# Designing a minibinder against amidophosphoribosyltransferase

The target is amidophosphoribosyltransferase from Pseudomonadota.

Target sequence: MLIGRQIRAITYHDPCPITQAASRHHSLFQHEGLARQMLISLKYNHALWTVPILGDMLVEAMRVTGDDQALVMPIPMHWRRRAQQGYNPPGLLARWVARSLRVPMRARTLVRLQHKPPQQSLSREERLSNMVGCFALRGRLPRKVTVIDDVYTTGATLREAVATLNRDNIEVSAWVITQTDVSTVPST

Starting binder: MKKYSRKELIERMREAMEEYSDQRKEVREFFLKAVRAHKSGNKEEAEKALDRIEKLFKELLSEFF

Here is the predicted structure of the unmutated complex.
């Protein structure tokens, strides 16, 4: 089997202990080989031509899964990295997917906090909702959303974003191009 | 490293849409074949379709380095 050739892997997230919202992410490929090189080119070499290519694959996998009707959102990039690159790769992919599926897109509702507030300045409720990290919601969302990211590595970023949405009783189906470790696949 | 304005990003995306339309069509076609073949247990057909996509990625990447 050639490097980076897993068609689709599914990883289920622990449900929110309060809302029981069910969430999962799908990855198209292992993060290796030519799939990895496509993403490196997009992230670091301004290979914007990769977006229609990778985006079409996301669209087709989402259609086959029946996961093609929900509002689409990107994982927001850290502000420092966005300033360096001038664009958010998940944002470009999410825009392409949303246009192709003819579904709404919200690029600025899931936001990445620039600075962790001191815990003393947060209410108890805010600490419970925001203690895991880097994300907040700015606006209302439907009960089901699709989230787009480019690469899943340790999962910390995606799990924090999913947890933020799940705590607001929003079910998430996330889609990434590559994943470095597909731990839900049994070894043979 | 040069930043791109929003107008420049839109323009480059438009250019990519036009320049790579045949490659987009090929990726869609063979990715669907791979997914369908995988789902039906036809391992050989899935691998053929993925081989075509890999060749396309290799060609595209070689043009940009």
């Amino acid at each position: 089997m050639l490097i980076g050739r897993q068609i689709r892997a599914i990883t289920y997230h622990d449900p929110c202990p309060i809302t029981q919202a069910a969430s999962r992410h799908h990855s198209l490929f292992q993060h290796e080989g030519l799939a990895r090189q496509m993403l490196i080119s997009l992230k670091y070499n301004h290979a914007l031509w990769t977006v229609p290519i990778l985006g079409d694959m996301l669209v087709e996998a989402m259609r086959v899964t029946g996961d093609d009707q929900a509002l689409v959102m990107p994982i927001p990039m850290h502000w420092r990295r966005r300033a360096q690159q001038g664009y958010n790769p998940p944002g470009l992919l999410a825009r392409w997917v949303a246009r192709s599926l003819r579904v709404p897109m919200r690029a600025r509702t899931l936001v990445r906090l620039q600075h962790k507030p001191p815990q003393q300045s947060l209410s108890r409720e805010e600490r419970l909702s925001n203690m895991v990290g880097c994300f907040a919601l700015r606006g209302r969302l439907p009960r089901k959303v699709t989230v787009i990211d480019d690469v899943y590595t340790t999962g910390a970023t995606l799990r924090e974003a999913v947890a933020t949405l799940n705590r607001d009783n929003i079910e998430v189906s996330a889609w990434v191009i590559t994943q470095t470790d597909v731990s839900t696949v049994p070894s043979t | 490293m040069k930043k791109y304005s929003r107008k420049e990003l839109i323009e480059r995306m438009r250019e990519a849409m036009e320049e790579y339309s045949d490659q987009r069509k090929e990726v869609r076609e063979f990715f669907l074949k791979a997914v369908r073949a995988h789902k039906s247990g036809n391992k050989e057909e899935a691998e053929k379709a993925l081989d075509r996509i890999e060749k396309l990625f290799k060609e595209l990447l070689s043009e940009f380095f």

Nothing here is measured in a lab: every structure and every outcome is a computed prediction.

## Helix 3 and the contacts around target D56

Round 1. Binder K55, in helix 3, has no steady contact with the target. Is binding gained or reduced with K55S?

Result: Gained, by prediction, and this design becomes the reference. S55 makes no lasting contact either. Binder R24 now packs against target D56 and binder F31 against target I7, so any benefit is probably indirect.

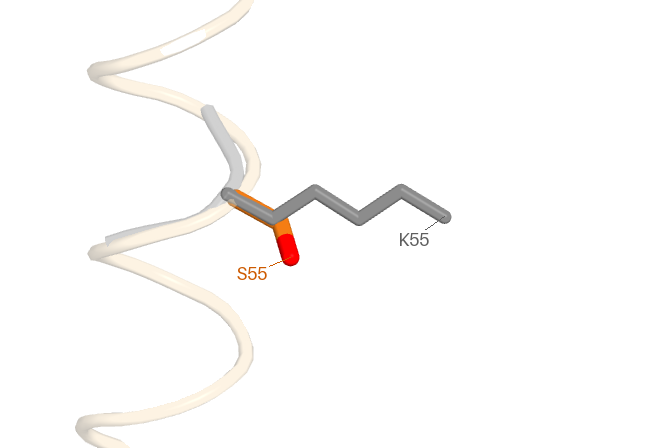
K55S, with no target residue near enough to draw; close-ups show old side chains in gray, new ones in orange and target residues in blue. Throughout, dashed lines are the polar contacts of just the one model drawn; the text follows the consensus of the predictions, so the two can differ.

Round 2. Binder K2 grazes target H46 and Q85, and R14 lies near the like-charged target R99. Binder R24, in helix 2, rests on target P52, I53 and W96 and forms a salt bridge with D56. After K2S, R14Q and R24L, does the binder hold the target more or less avidly?

Result: Far less avidly, the prediction suggests, and no reliable pose emerges. Leucine cannot pair with an aspartate, which may matter, but the mutations are not tested separately.

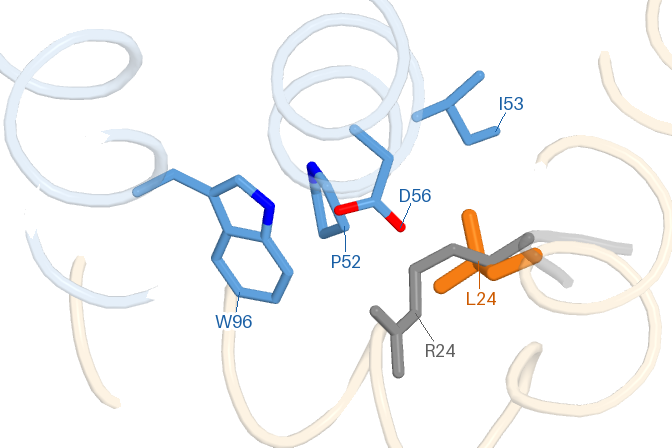
R24L with target P52, I53, D56 and W96.

Round 3. Binder F31 lies against target I7, L28, F29, M57 and A61. Binder E47 pairs with target R5, and binder F64 touches target N45, A47 and W49. How do F31D, E47Y and F64V affect the bound state?

Result: It is predicted to be greatly destabilised, and the binder cannot be placed with confidence. Putting a charge in the oily patch around F31 is a plausible cause, though the other mutations also give up contacts.

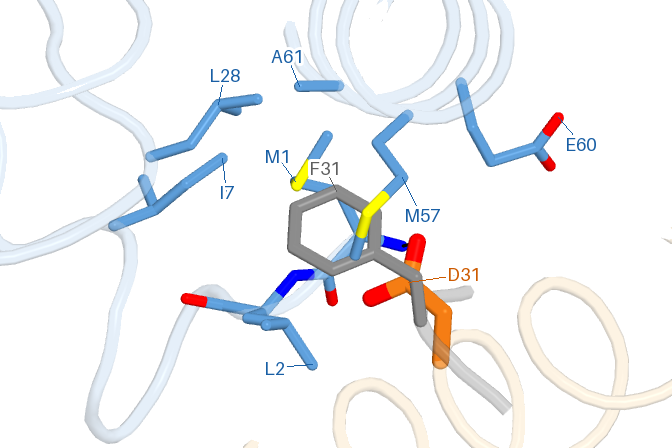
F31D with target M1, L2, I7, L28, M57, E60 and A61.

Round 4. Binder R24 and E47 form salt bridges with target D56 and R5, while binder I53 touches target I3. Are R24M, E47S and I53V worth making?

Result: Probably not; predicted binding falls steeply, leaving no trustworthy pose. Removing both ion pairs at once may be responsible.

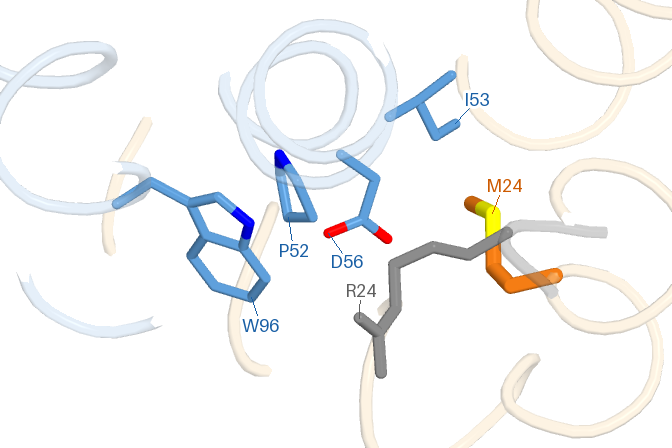
R24M, with the variant laid onto the earlier design's pose, beside target P52, I53, D56 and W96.

## The hydrophobic surface around target W49 and V51

Round 5. Binder L60, in helix 3, packs against target W49 and I53. Does L60A gain or reduce binding?

Result: Predicted binding is reduced. A60 still meets W49 but loses I53, suggesting that a methyl group is too short to cover both.

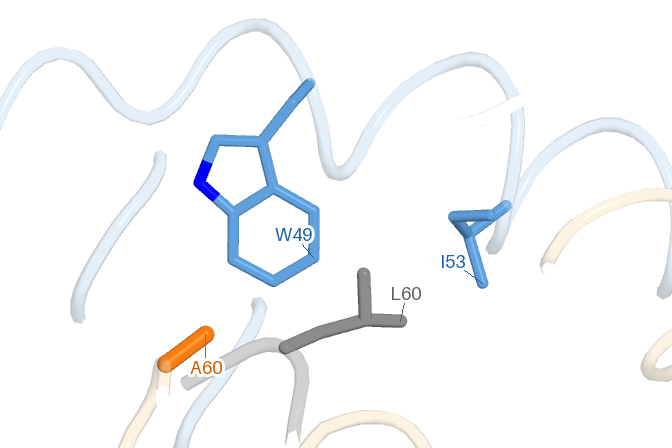
L60A with target W49 and I53.

Round 6. Binder K2 skims target H46 and Q85, M13 in helix 1 sits on target V51 and L92, and L61 in helix 3 meets target Q37, M38 and W49. After K2Q, M13F and L61I, is binding more or less avid?

Result: Much less avid in the prediction, with no dependable pose. A rigid ring or a beta-branched side chain may fit these sites poorly, although hydrophobic character is preserved.

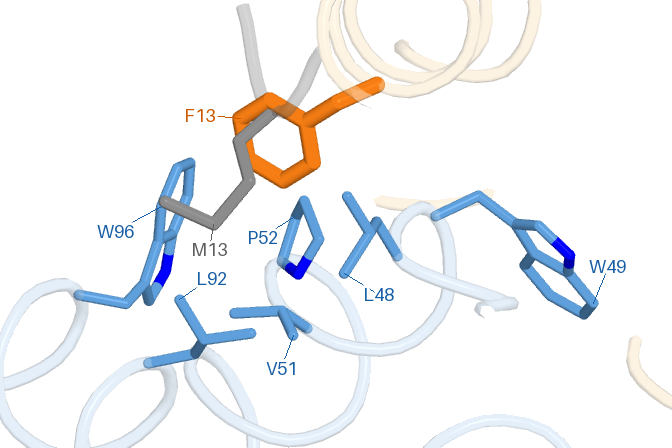
M13F with target L48, W49, V51, P52, L92 and W96.

## The target's N-terminal region and the binder's flanks

Round 7. In helix 2, binder L32 only brushes target E60 and V64, and H38 rests on target I7. Binder D51 forms a salt bridge with target R5. What do L32R, H38I and D51Y do to the bound state?

Result: It is predicted to be stabilised, and all three mutations enter the reference. R32 forms a salt bridge with target E60, I38 touches target I18, and Y51 finds no steady partner. The new charge pair is an appealing explanation, but its contribution is not isolated.

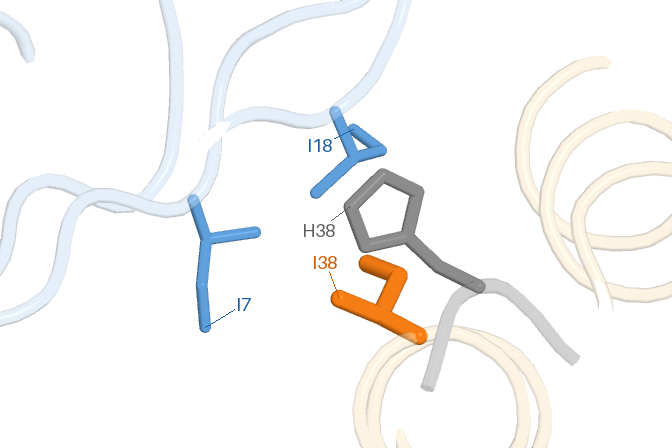
H38I with target I7 and I18.

Round 8. Binder M17 touches target P52 and W96, Y20 lies on target W49, and L50 meets target I10. Are M17K, Y20F and L50M worthwhile?

Result: Probably, yes. A gain in binding is predicted, and this becomes the reference. K17 keeps target W96, F20 keeps W49, and M50 reaches L2, I7 and F29. Binder M13 also picks up target L48 and L92. Better hydrophobic packing may explain the gain, without singling out any mutation.

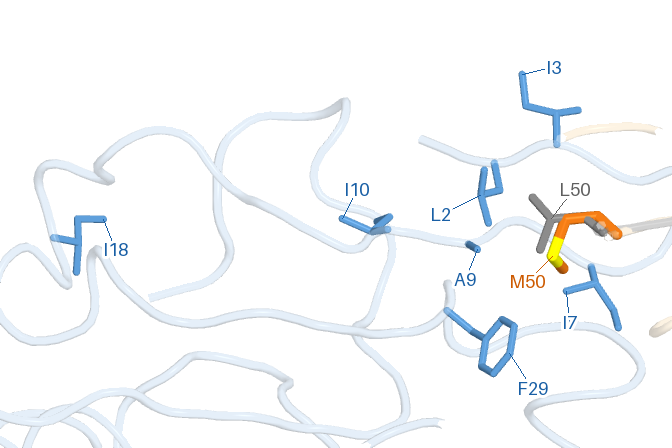
L50M with target L2, I3, I7, A9, I10, I18 and F29.

Round 9. Binder R52, in helix 3, has no lasting target contact. Is binding gained or reduced with R52K?

Result: Neither; predicted binding is about the same, so the reference stands. K52 keeps the charge and likewise stays clear of the target.

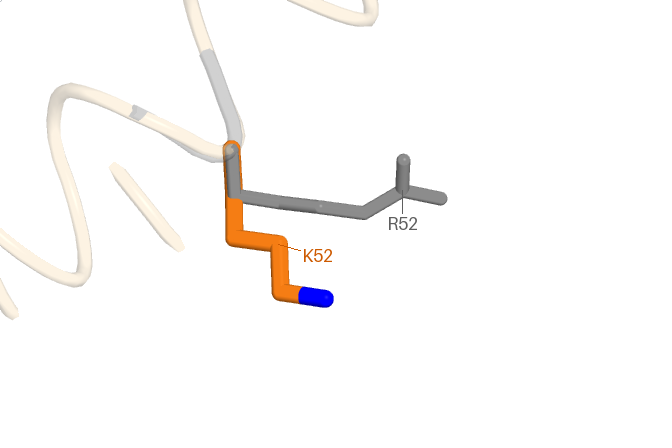
R52K, with no target residue close enough to draw.

Round 10. Binder R14 and Q23 have no steady partners, while V27 in helix 2 rests on target I53 and M57. After R14K, Q23K and V27I, does the binder bind more or less avidly?

Result: Apparently neither; modelled binding hardly moves, and the mutations are not kept. The lysines remain unengaged and I27 touches the same residues, so its extra carbon seems merely tolerated.

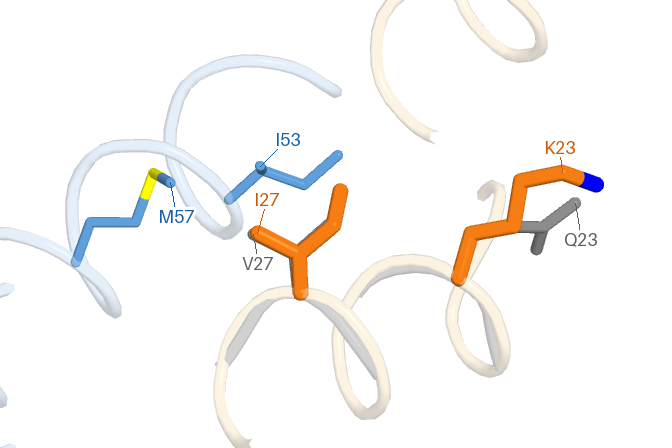
V27I and Q23K with target I53 and M57.

Round 11. Binder I38 now touches target L2, M50 meets target L2, I7 and F29, and Y51 grazes target R5. How would you characterise the impact of I38L, M50L and Y51D on the bound state?

Result: It is essentially unaltered in the prediction, and the reference stays. L38 touches target I7, while L50 and D51 make no firm contact. Two earlier mutations are reversed at no evident cost, so neither M50 nor Y51 appears essential.

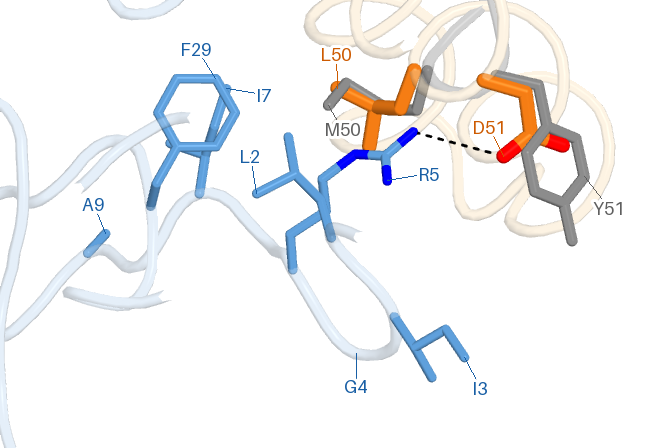
M50L and Y51D with target L2, I3, G4, R5, I7, A9 and F29.

## Along the target helices from L34 to V64

Round 12. Binder R32 packs against target E60 and forms a salt bridge with it. Is R32W worth it?

Result: Probably not; binding is predicted to fall sharply. W32 touches target E60 and V64 but cannot form an ion pair, and distant contacts shift, with binder M13 losing target L92. Earlier designs manage with leucine here, so the ring's bulk may matter as well as the lost charge.

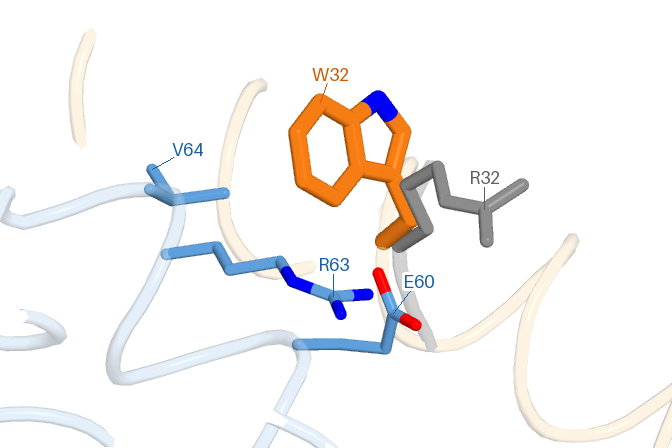
R32W with target E60, R63 and V64.

Round 13. In the current reference, binder L60 still covers target W49 and I53. Is binding gained or reduced with L60A in this setting?

Result: Greatly reduced, by prediction. A60 has no steady contact, binder L61 takes over target W49 and I53, and binder M13 loses target L48 and L92. The binder seems to shift when leucine no longer fills this space.

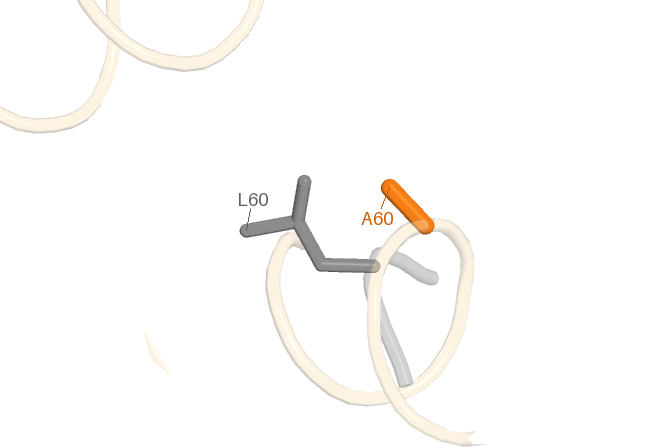
L60A, with the old binder laid onto the new pose and no target residue near enough to draw.

Round 14. In helix 3, binder I53 grazes target I7 and M57, F57 meets target I7, L34, M38 and M57, and L61 touches target L34, Q37 and M38. After I53M, F57Y and L61F, is binding more or less avid?

Result: Far less avid, as modelled. Binder M53 reaches target F29 and M57, but Y57 retains only L34 and M38, and F61 moves to target W49 and I53. The added hydroxyl and larger ring may crowd a closely fitted surface.

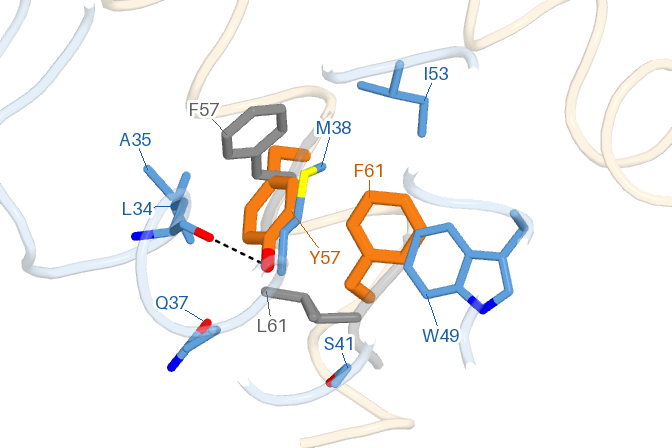
F57Y and L61F with target L34, A35, Q37, M38, S41, W49 and I53.

Round 15. Binder K17 rests on target W96, R24 pairs with target D56 beside P52 and I53, and F64 touches target A47 and W49. How do K17A, R24Y and F64H affect the bound state?

Result: It is predicted to be destabilised. A17 trades target W96 for P52, and H64 keeps only W49. Y24 retains P52 and I53 and hydrogen-bonds to the target's W49 backbone, which may not make up for the lost salt bridge.

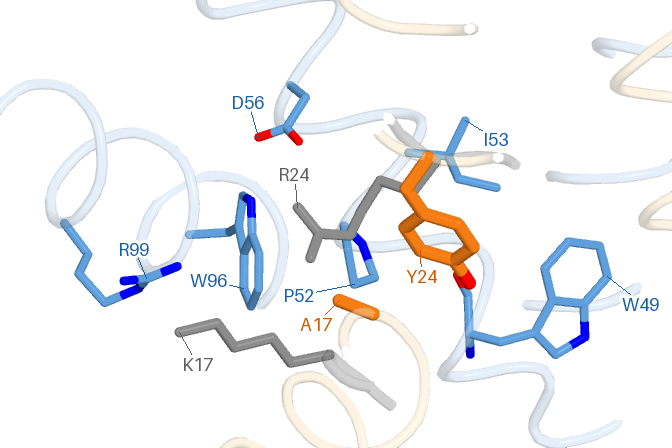
R24Y and K17A with target W49, P52, I53, D56, W96 and R99.

Round 16. Binder F31 lies on target L28, F29 and M57, A46 touches target L2, and F65 skims target S41 and N45. Are F31L, A46G and F65M worth making?

Result: Probably not; predicted binding falls. L31 keeps target M57 but exchanges L28 and F29 for E60 and A61. G46 loses its contact, and M65 remains marginal. Poorer hydrophobic coverage could be the cause, as could glycine loosening helix 3.

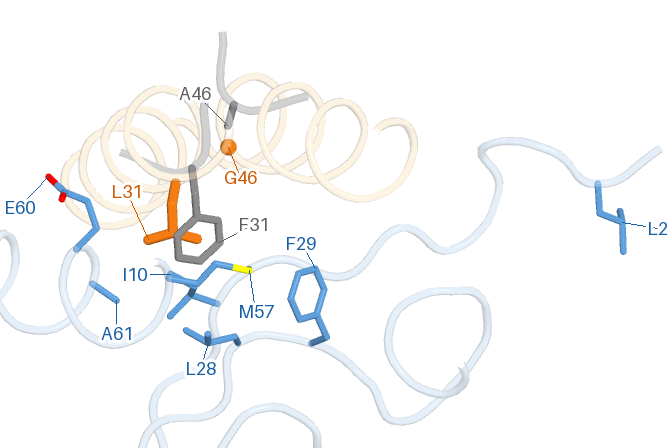
F31L and A46G with target L2, I10, L28, F29, M57, E60 and A61.

Round 17. Binder R36, in helix 2, just brushes target V64. Is binding gained or reduced with R36L?

Result: Neither; little change is predicted, and the reference stays. L36 packs against target V64 while binder K39 loses that contact, so the effects may cancel.

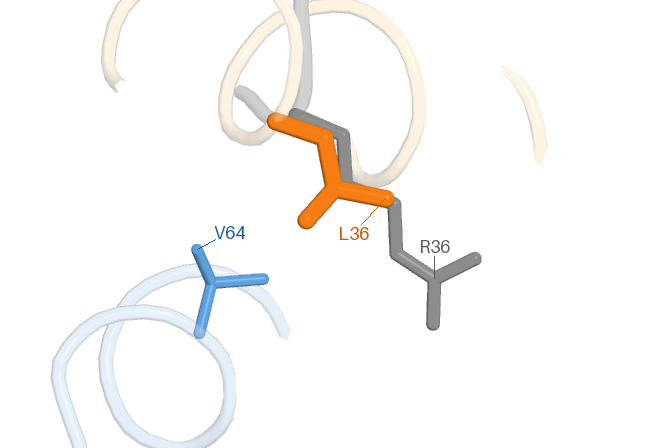
R36L with target V64.

## What this target wants from a binder

The best design comes from round 8 and is predicted to bind far better than the start. It carries M17K, Y20F, L32R, H38I, L50M, D51Y and K55S.

Final binder: MKKYSRKELIERMREAKEEFSDQRKEVREFFRKAVRAIKSGNKEEAEKAMYRIESLFKELLSEFF

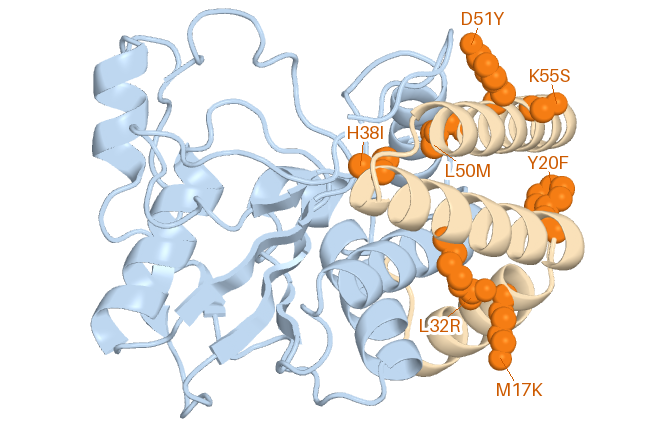
The final complex, with the target in pale blue, the binder in pale orange and side chains that differ from the start as orange spheres.

The predictions favor a closely fitted hydrophobic face. The clearest evidence is for binder L60, whose length covers target W49 and I53. Grouped mutations also support keeping binder F31 on target L28, F29 and M57, binder F57 and L61 on target L34 and M38, binder F64 on target W49, and binder M13 on target L48, V51 and L92.

Beside this face, they favor long, positive side chains opposite the target's acids: binder R24 at D56 and R32 at E60. Binder positions 27, 36, 38 and 50 accept alternative aliphatic residues, and 14, 23, 51 and 52 also tolerate the swaps tried.

The changes to avoid, by these predictions, are alanine at binder position 60 and tryptophan at 32. With less certainty, they also discourage replacing R24 or F31 and putting bulkier side chains at 13, 57 or 61.